Substitutions in a helical minibinder against a Mobiluncus DUF2505 protein

The starting design is a helical minibinder of 85 residues, set against a DUF2505 domain-containing protein from Mobiluncus. All structures and binding effects described here are predicted by computation, and none has been measured.

Target sequence: MKLQESLDMKFTQTLVYSGSRAQVTEMLKNPEYYKKRWAALDDCAQVDLSLTENRIRVSSTVSVSAENLEQLANKLNSGLNLKVVEVWDLNQSGWVENGTMSGSMAGVPVKFSATMVANSGSIPQSDTEITLEGEVTCAIPFFAAGVERAVIKTIQNAFTKETAKADEFLL

Starting binder sequence: SLEEEFVDLAEKAADEAVGEADLEPIVRLIRLAIVVIVVNSPDDDDDDDKQRLIRRLERLRERLLRRLRRRRDDDDDDRRRRRRR

Here is the predicted structure of the unmutated complex.
């Protein structure tokens, strides 16, 4: 009998923000941005932001409630807690440069991690590009292909929707 | 849709499951499908496609519970037959 190992699936995604690196850095220092990011899932998400001269660290705890799906979610799982930790290193100008993000959810055997690099975009004073190199680990033995790919697409869609929410914070 | 694709995968995995040890991962997939639906759903609550996905997940849950009950009943019947000899 052979044991099956959990599988990692990797992805890359580039997100474009309509703001300079300085503006994106100020957005990432603002705890209200993270609360807005999570508001569709939890309007009371806990955001712990820690700033130093060269680092932004944020820990978000999000209670995923399916109140719009109330009966099914209550029967299947009433305690989905998403935890996301995001850390940014700042360059000598005080702007985001390199970062990491990790996420997991209690009761669901899926984990997400990524490294991030922030660069000026096509219009350097107006755009910032954040390139993510991530991976998803799912510990469920697979009977069908594609579970990790579907999870990655869900995460990528969520990141794309996040950039639209960011516009409010980028002036 | 991406939500439908994920529910399809969960249903296919449930159809291919053989024993009780296979079923626990399927329960975890149903939980993940709930997260996928919530993350990808608009804030608007009148989406008929969302309600169809909820009904599919409920039917899948009932299928899994029936399969677990059938296996327990079969095991109990086997024990009773052996004791009655």
């Amino acid at each position: 009998m052979k044991l099956q190992e959990s599988l990692d699936m990797k992805f890359t995604q580039t997100l474009v923000y309509s703001g300079s690196r300085a503006q994106v850095t100020e957005m990432l220092k603002n705890p209200e941005y993270y609360k807005k990011r999570w508001a569709a899932l939890d309007d009371c998400a806990q955001v712990d932001l820690s700033l130093t001269e060269n680092r932004i660290r944020v820990s978000s705890t999000v209670s995923v409630s399916a109140e719009n799906l109330e009966q099914l979610a209550n029967k299947l799982n009433s305690g989905l807690n998403l935890k996301v930790v995001e850390v940014w290193d700042l360059n000598q100008s005080g702007w985001v440069e390199n970062g990491t993000m990790s996420g997991s959810m209690a009761g669901v055997p899926v984990k997400f991690s990524a490294t991030m690099v922030a660069n000026s975009g096509s219009i350097p004073q107006s755009d910032t590009e954040i390139t993510l190199e991530g991976e998803v680990t799912c510990a469920i033995p697979f009977f069908a292909a594609g579970v990790e790919r579907a999870v990655i697409k869900t995460i990528q869609n969520a990141f794309t929707k996040e950039t639209a929410k960011a516009d409010e914070f980028l002036l | 849709s991406l939500e439908e694709e994920f529910v399809d995968l969960a249903e296919k995995a449930a159809d291919e499951a053989v024993g009780e040890a296979d079923l626990e991962p399927i329960v975890r997939l149903i939980r993940l499908a709930i997260v996928v639906i919530v993350v990808n759903s608009p804030d608007d609550d009148d989406d008929d496609d969302k309600q169809r996905l909820i009904r599919r997940l409920e039917r899948l849950r009932e299928r899994l519970l029936r399969r677990l009950r059938r296996r327990r009943d079969d095991d109990d019947d086997d024990r009773r037959r052996r004791r009655r000899r």

The binder's first helix lays L2, F6 and L9 along the target helix bearing V147, A150 and T154, while A13 and E16 meet target F143. Its second helix runs from target I140 and P141, past V108 and M105, to L41 and V64. The third touches target L69, L72, K75 and L76. Each variant is made from, and compared with, the best design so far, called the reference.

The affinity of the first variant, P25M with R31K, appears in the prediction to match that of the reference. Methionine keeps proline's contact with target I140 but leaves P141. Lysine still lies against target L80, without arginine's hydrogen bond to the G107 backbone. New hydrogen bonds to target N157 and K161 may compensate. Neither substitution is retained.

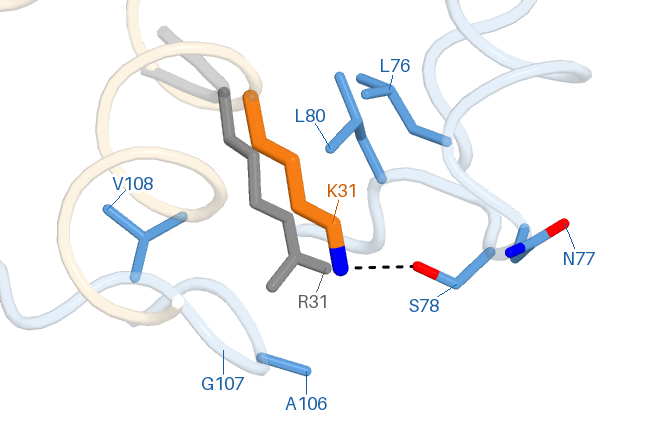
R31K beside target L80, G107 and V108, with the old side chain gray, the new one orange and target residues blue. Only one of the repeated predictions is pictured each time, with dashes for its possible hydrogen bonds; the text goes by what most predictions agree on, which may be fewer bonds.

The bottom line for R31Y is that predicted binding is unaffected. Tyrosine trades the hydrogen bond to target G107 for one to the A73 backbone, and rests on A73, L76 and L80. Its ring suits these nonpolar neighbors, but the exchange seems even, and arginine stays for now.

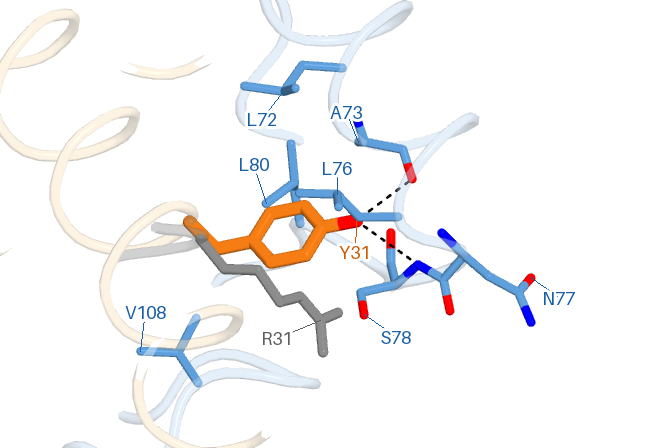
R31Y among target A73, L76 and L80.

V36I with D45T falls in the class of unaltered computed affinity. Valine sits against target T154, whereas the larger isoleucine only grazes V151 and T154. Binder position 45, in a loop, has no lasting contact as either residue. The pair is set aside.

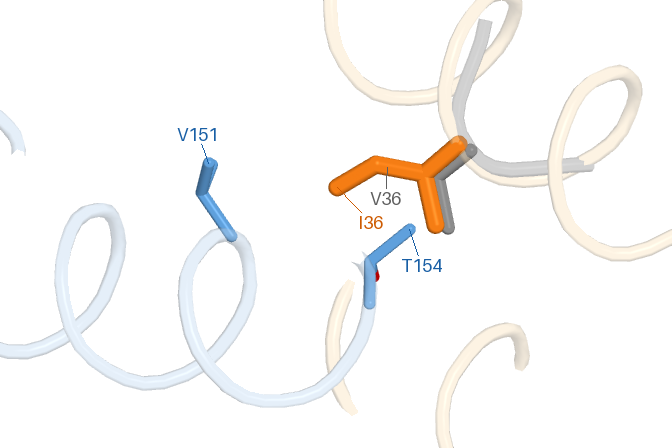
V36I near target V151 and T154.

If L2W is introduced, the predicted verdict is no real change. Tryptophan covers target A150 and K153 as leucine does, but loses T154. The binder shifts, gaining contacts with target L80 and K75 while leaving G107. A larger hydrophobic group seems tolerated without benefit, so leucine remains.

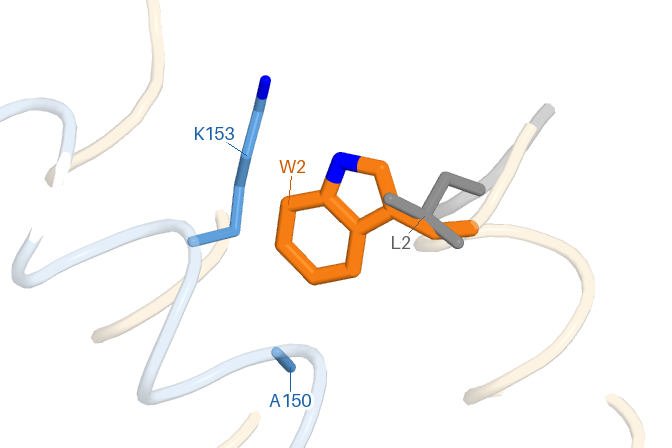
L2W at target A150 and K153, with the old binder laid onto the new pose.

With L9A and V35I, the modelled complex stays about as stable as before. Alanine is too short for leucine's contacts with target G146 and V147, while I35 moves from target M105 to V64, L69 and L80. The binder repositions, and its E5 forms a salt bridge with target R149. Gains may offset losses, and neither substitution is kept.

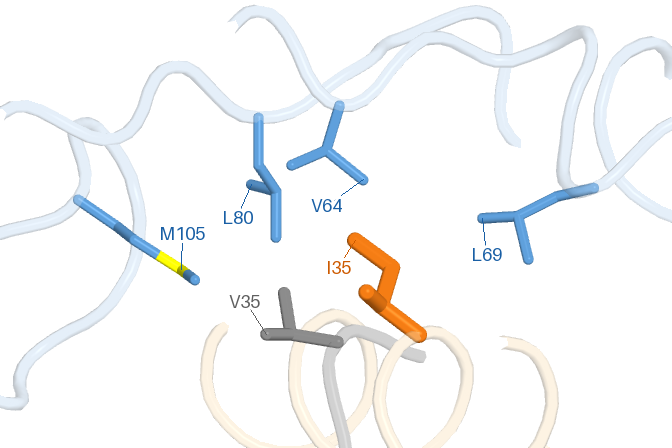
V35I among target V64, L69, L80 and M105.

After D22W and V38Y, the binder is expected to hold the target about as tightly as the reference does. Tryptophan reaches target I140 and P141, where aspartate made no consistent contact. Tyrosine gives up valine's place against target L41, V64 and A66 without finding another, and the pose moves. The reference stands.

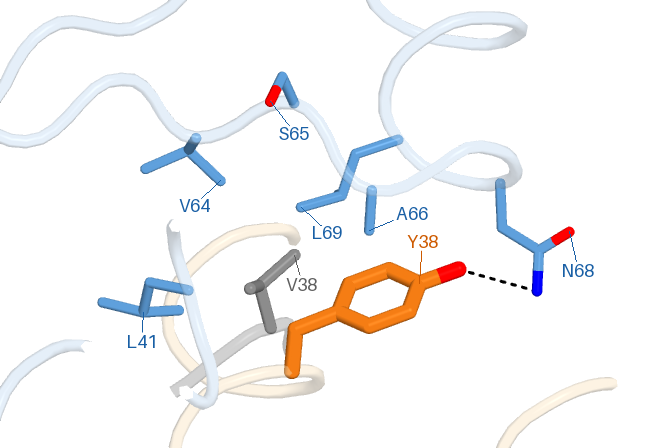
V38Y near target L41, V64 and A66.

V38Y alone also seems, by prediction, to equal the reference in affinity. The binder shifts again, and the ring now lies on target Q71 and L72. Both variants suggest that tyrosine is too bulky for valine's site but can be accommodated by rearrangement. Valine is retained.

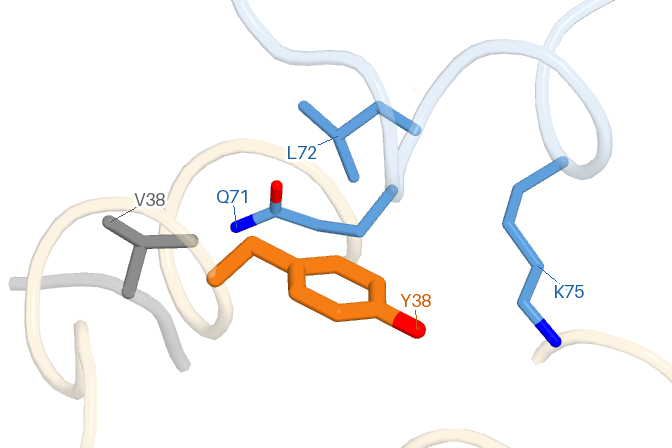
V38Y beside target Q71, L72 and K75, with the old binder laid onto the new pose.

For E16D, the upshot is essentially unchanged predicted binding. The shorter aspartate no longer reaches target F143, and the hydrogen bond from binder R31 to target G107 also lapses. Neither contact appears essential, and the substitution is not adopted.

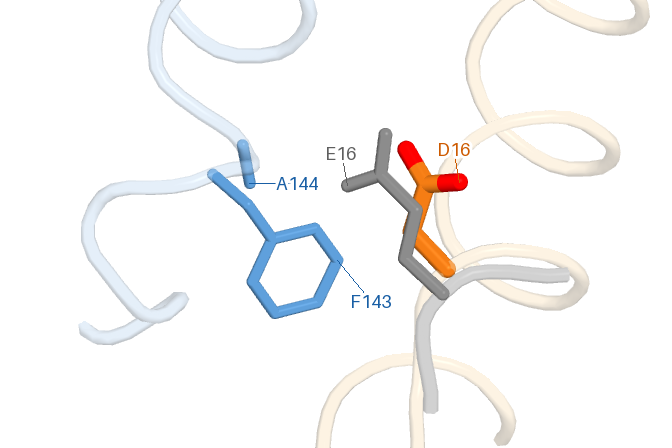
E16D near target F143 and A144.

R28Q with L32V is classed as improved in computed affinity. Glutamine keeps arginine's contact with target P109 and adds I140. Valine touches only target V108, where leucine also reached V110 and V151. Binder P25 and L29 now settle on target F143, so the smaller side chains may let the second helix seat better against that ring. Their separate contributions are unknown, and the pair becomes the reference.

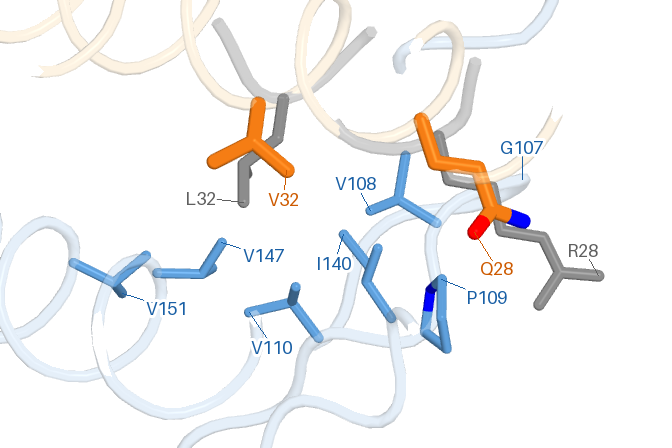
L32V and R28Q with target V108, P109, V110, I140 and V151.

Introducing R31V brings a predicted verdict of improvement. Arginine in the current reference lies along target L80 and V108, whereas valine meets L72. Binder I34, V38 and N40 gain contacts with target L72, L69 and T154 respectively, although Q28, V32 and V35 each lose one. Since lysine and tyrosine made little difference, a compact nonpolar residue may be what fits here, though those two were tried on the starting design. R31V is carried forward.

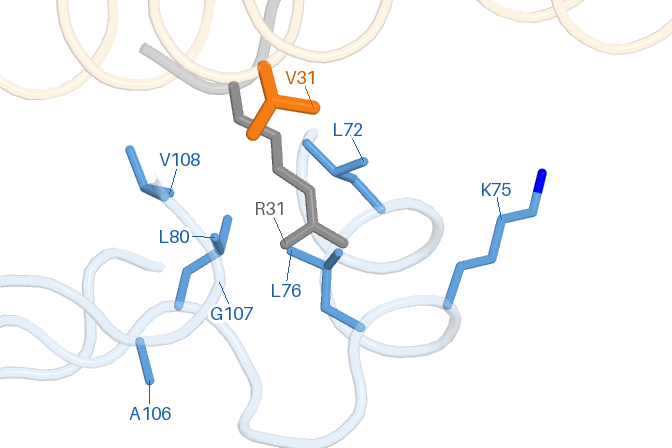
R31V among target L72, L80 and V108.

Owing to L2K, the modelled complex weakens greatly. Leucine rests on target A150 and K153, but lysine makes only glancing contact with K153. The likely cause is lost hydrophobic cover, perhaps with repulsion between the two lysines, which agrees with the tolerance of tryptophan here. Leucine is kept.

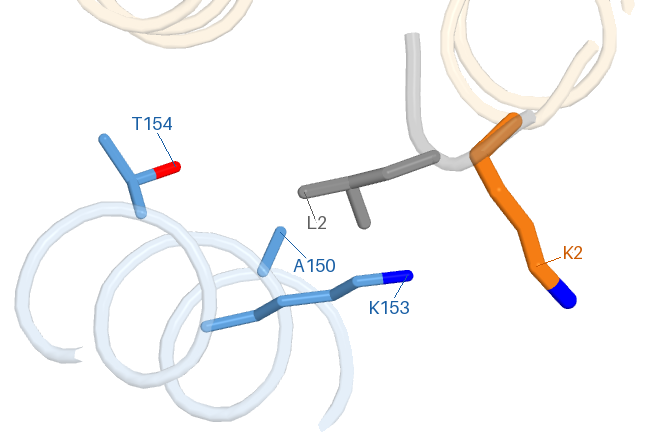
L2K near target A150, K153 and T154.

After Q51Y, the binder's predicted hold is about as tight as that of the reference. In the third helix, glutamine's hydrogen bond to target N68 gives way to ring packing against N68 and L69. The two interactions appear comparable, and glutamine stays.

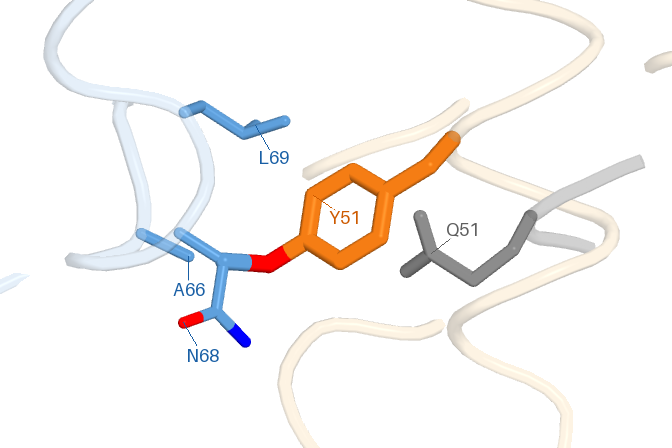
Q51Y beside target N68 and L69.

The computed affinity of the N40Y variant is seemingly that of the reference. Asparagine both touches and hydrogen-bonds to target T154. Tyrosine lies on T154 and N157, with backbone hydrogen bonds to target N157 and K161. This polar stretch seems to accept either arrangement, and the substitution is not taken up.

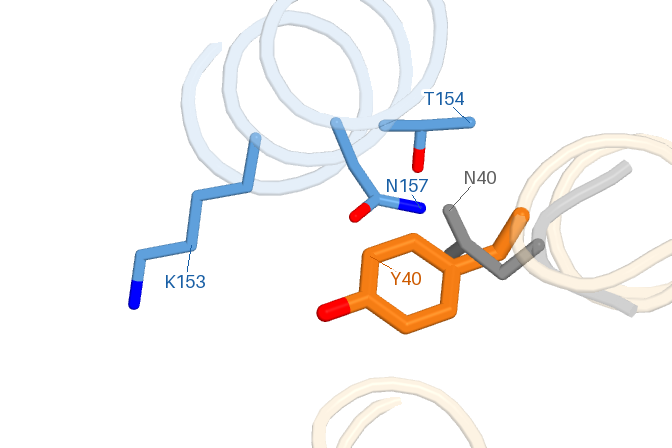
N40Y beside target K153, T154 and N157.

The net result of F6L is improved predicted binding. Phenylalanine touches target V147 and A150, leucine only A150, and binder L9 gains contact with target F143. Removing the ring may allow the first helix to fit more closely while staying hydrophobic. This variant becomes the reference.

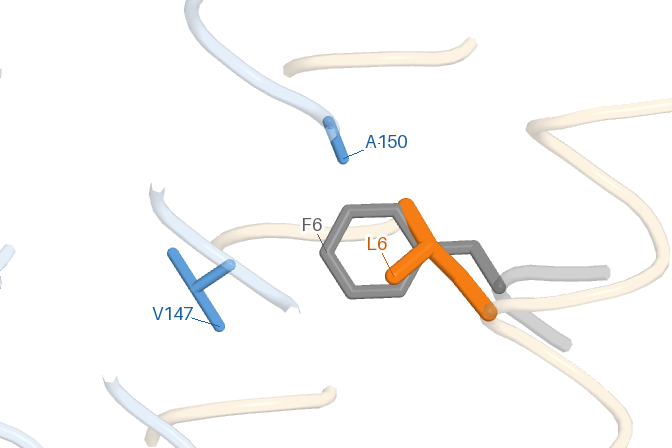
F6L beside target V147 and A150.

A21E with P42A belongs to the improved class of predicted affinity. Alanine 21 only brushes target F142, and glutamate has no stable contact. In the loop after the second helix, A42 rests on target A40 and L41 just as proline does, while neighboring binder D43 gains a salt bridge to target K165. Releasing proline's backbone constraint might permit that pairing, but neither substitution is tested alone. Both are kept.

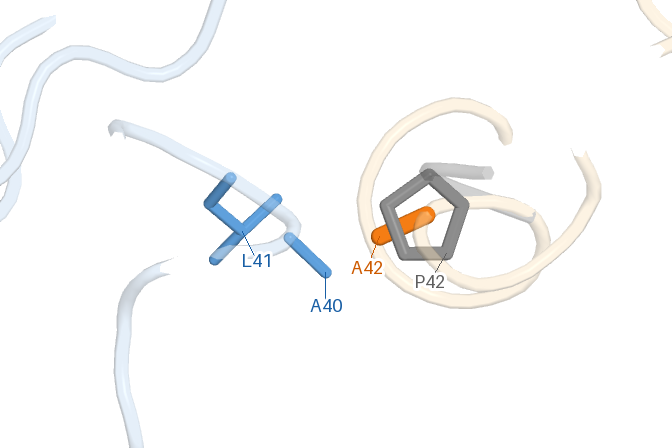
P42A against target A40 and L41.

This last variant is the best overall, combining F6L, A21E, R28Q, R31V, L32V and P42A. It is predicted to bind far better than the starting design, with a confidently modelled interface.

Final binder sequence: SLEEELVDLAEKAADEAVGEEDLEPIVQLIVVAIVVIVVNSADDDDDDDKQRLIRRLERLRERLLRRLRRRRDDDDDDRRRRRRR

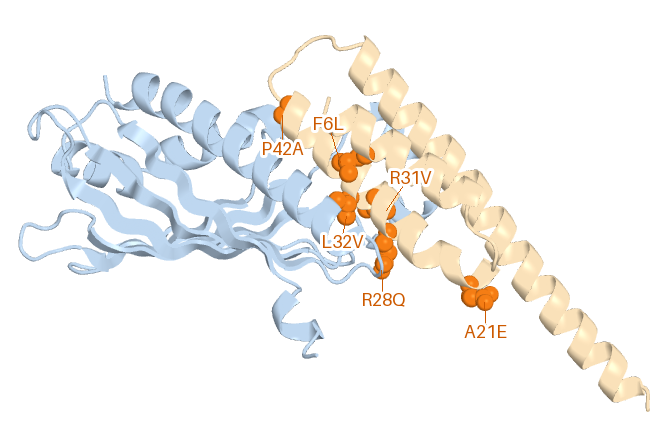
The final complex, with the target pale blue, the binder pale orange and side chains that differ from the start as orange spheres.

The predictions favor a largely hydrophobic interface built from modest side chains. Binder position 2 needs nonpolar cover for target A150 and K153, and leucine suits position 6 beside A150. Binder L9, A13, P25, I26 and L29 gather around target F143, with Q28 at I140. Aliphatic residues at binder positions 34, 35, 38 and 39 meet target L69, M105, V64 and T154. Valine is favored at 31 and, together with Q28, at 32, although neither valine keeps a steady contact in the final model.

Polar contacts complete the site: binder N40 with target T154 and K161, Q51 with N68, and D43 with K165, the last appearing when A21E accompanies P42A. The clearest thing to avoid is lysine at binder position 2. Added aromatic bulk at 2, 31, 38, 40 or 51 is tolerated but brings no predicted gain.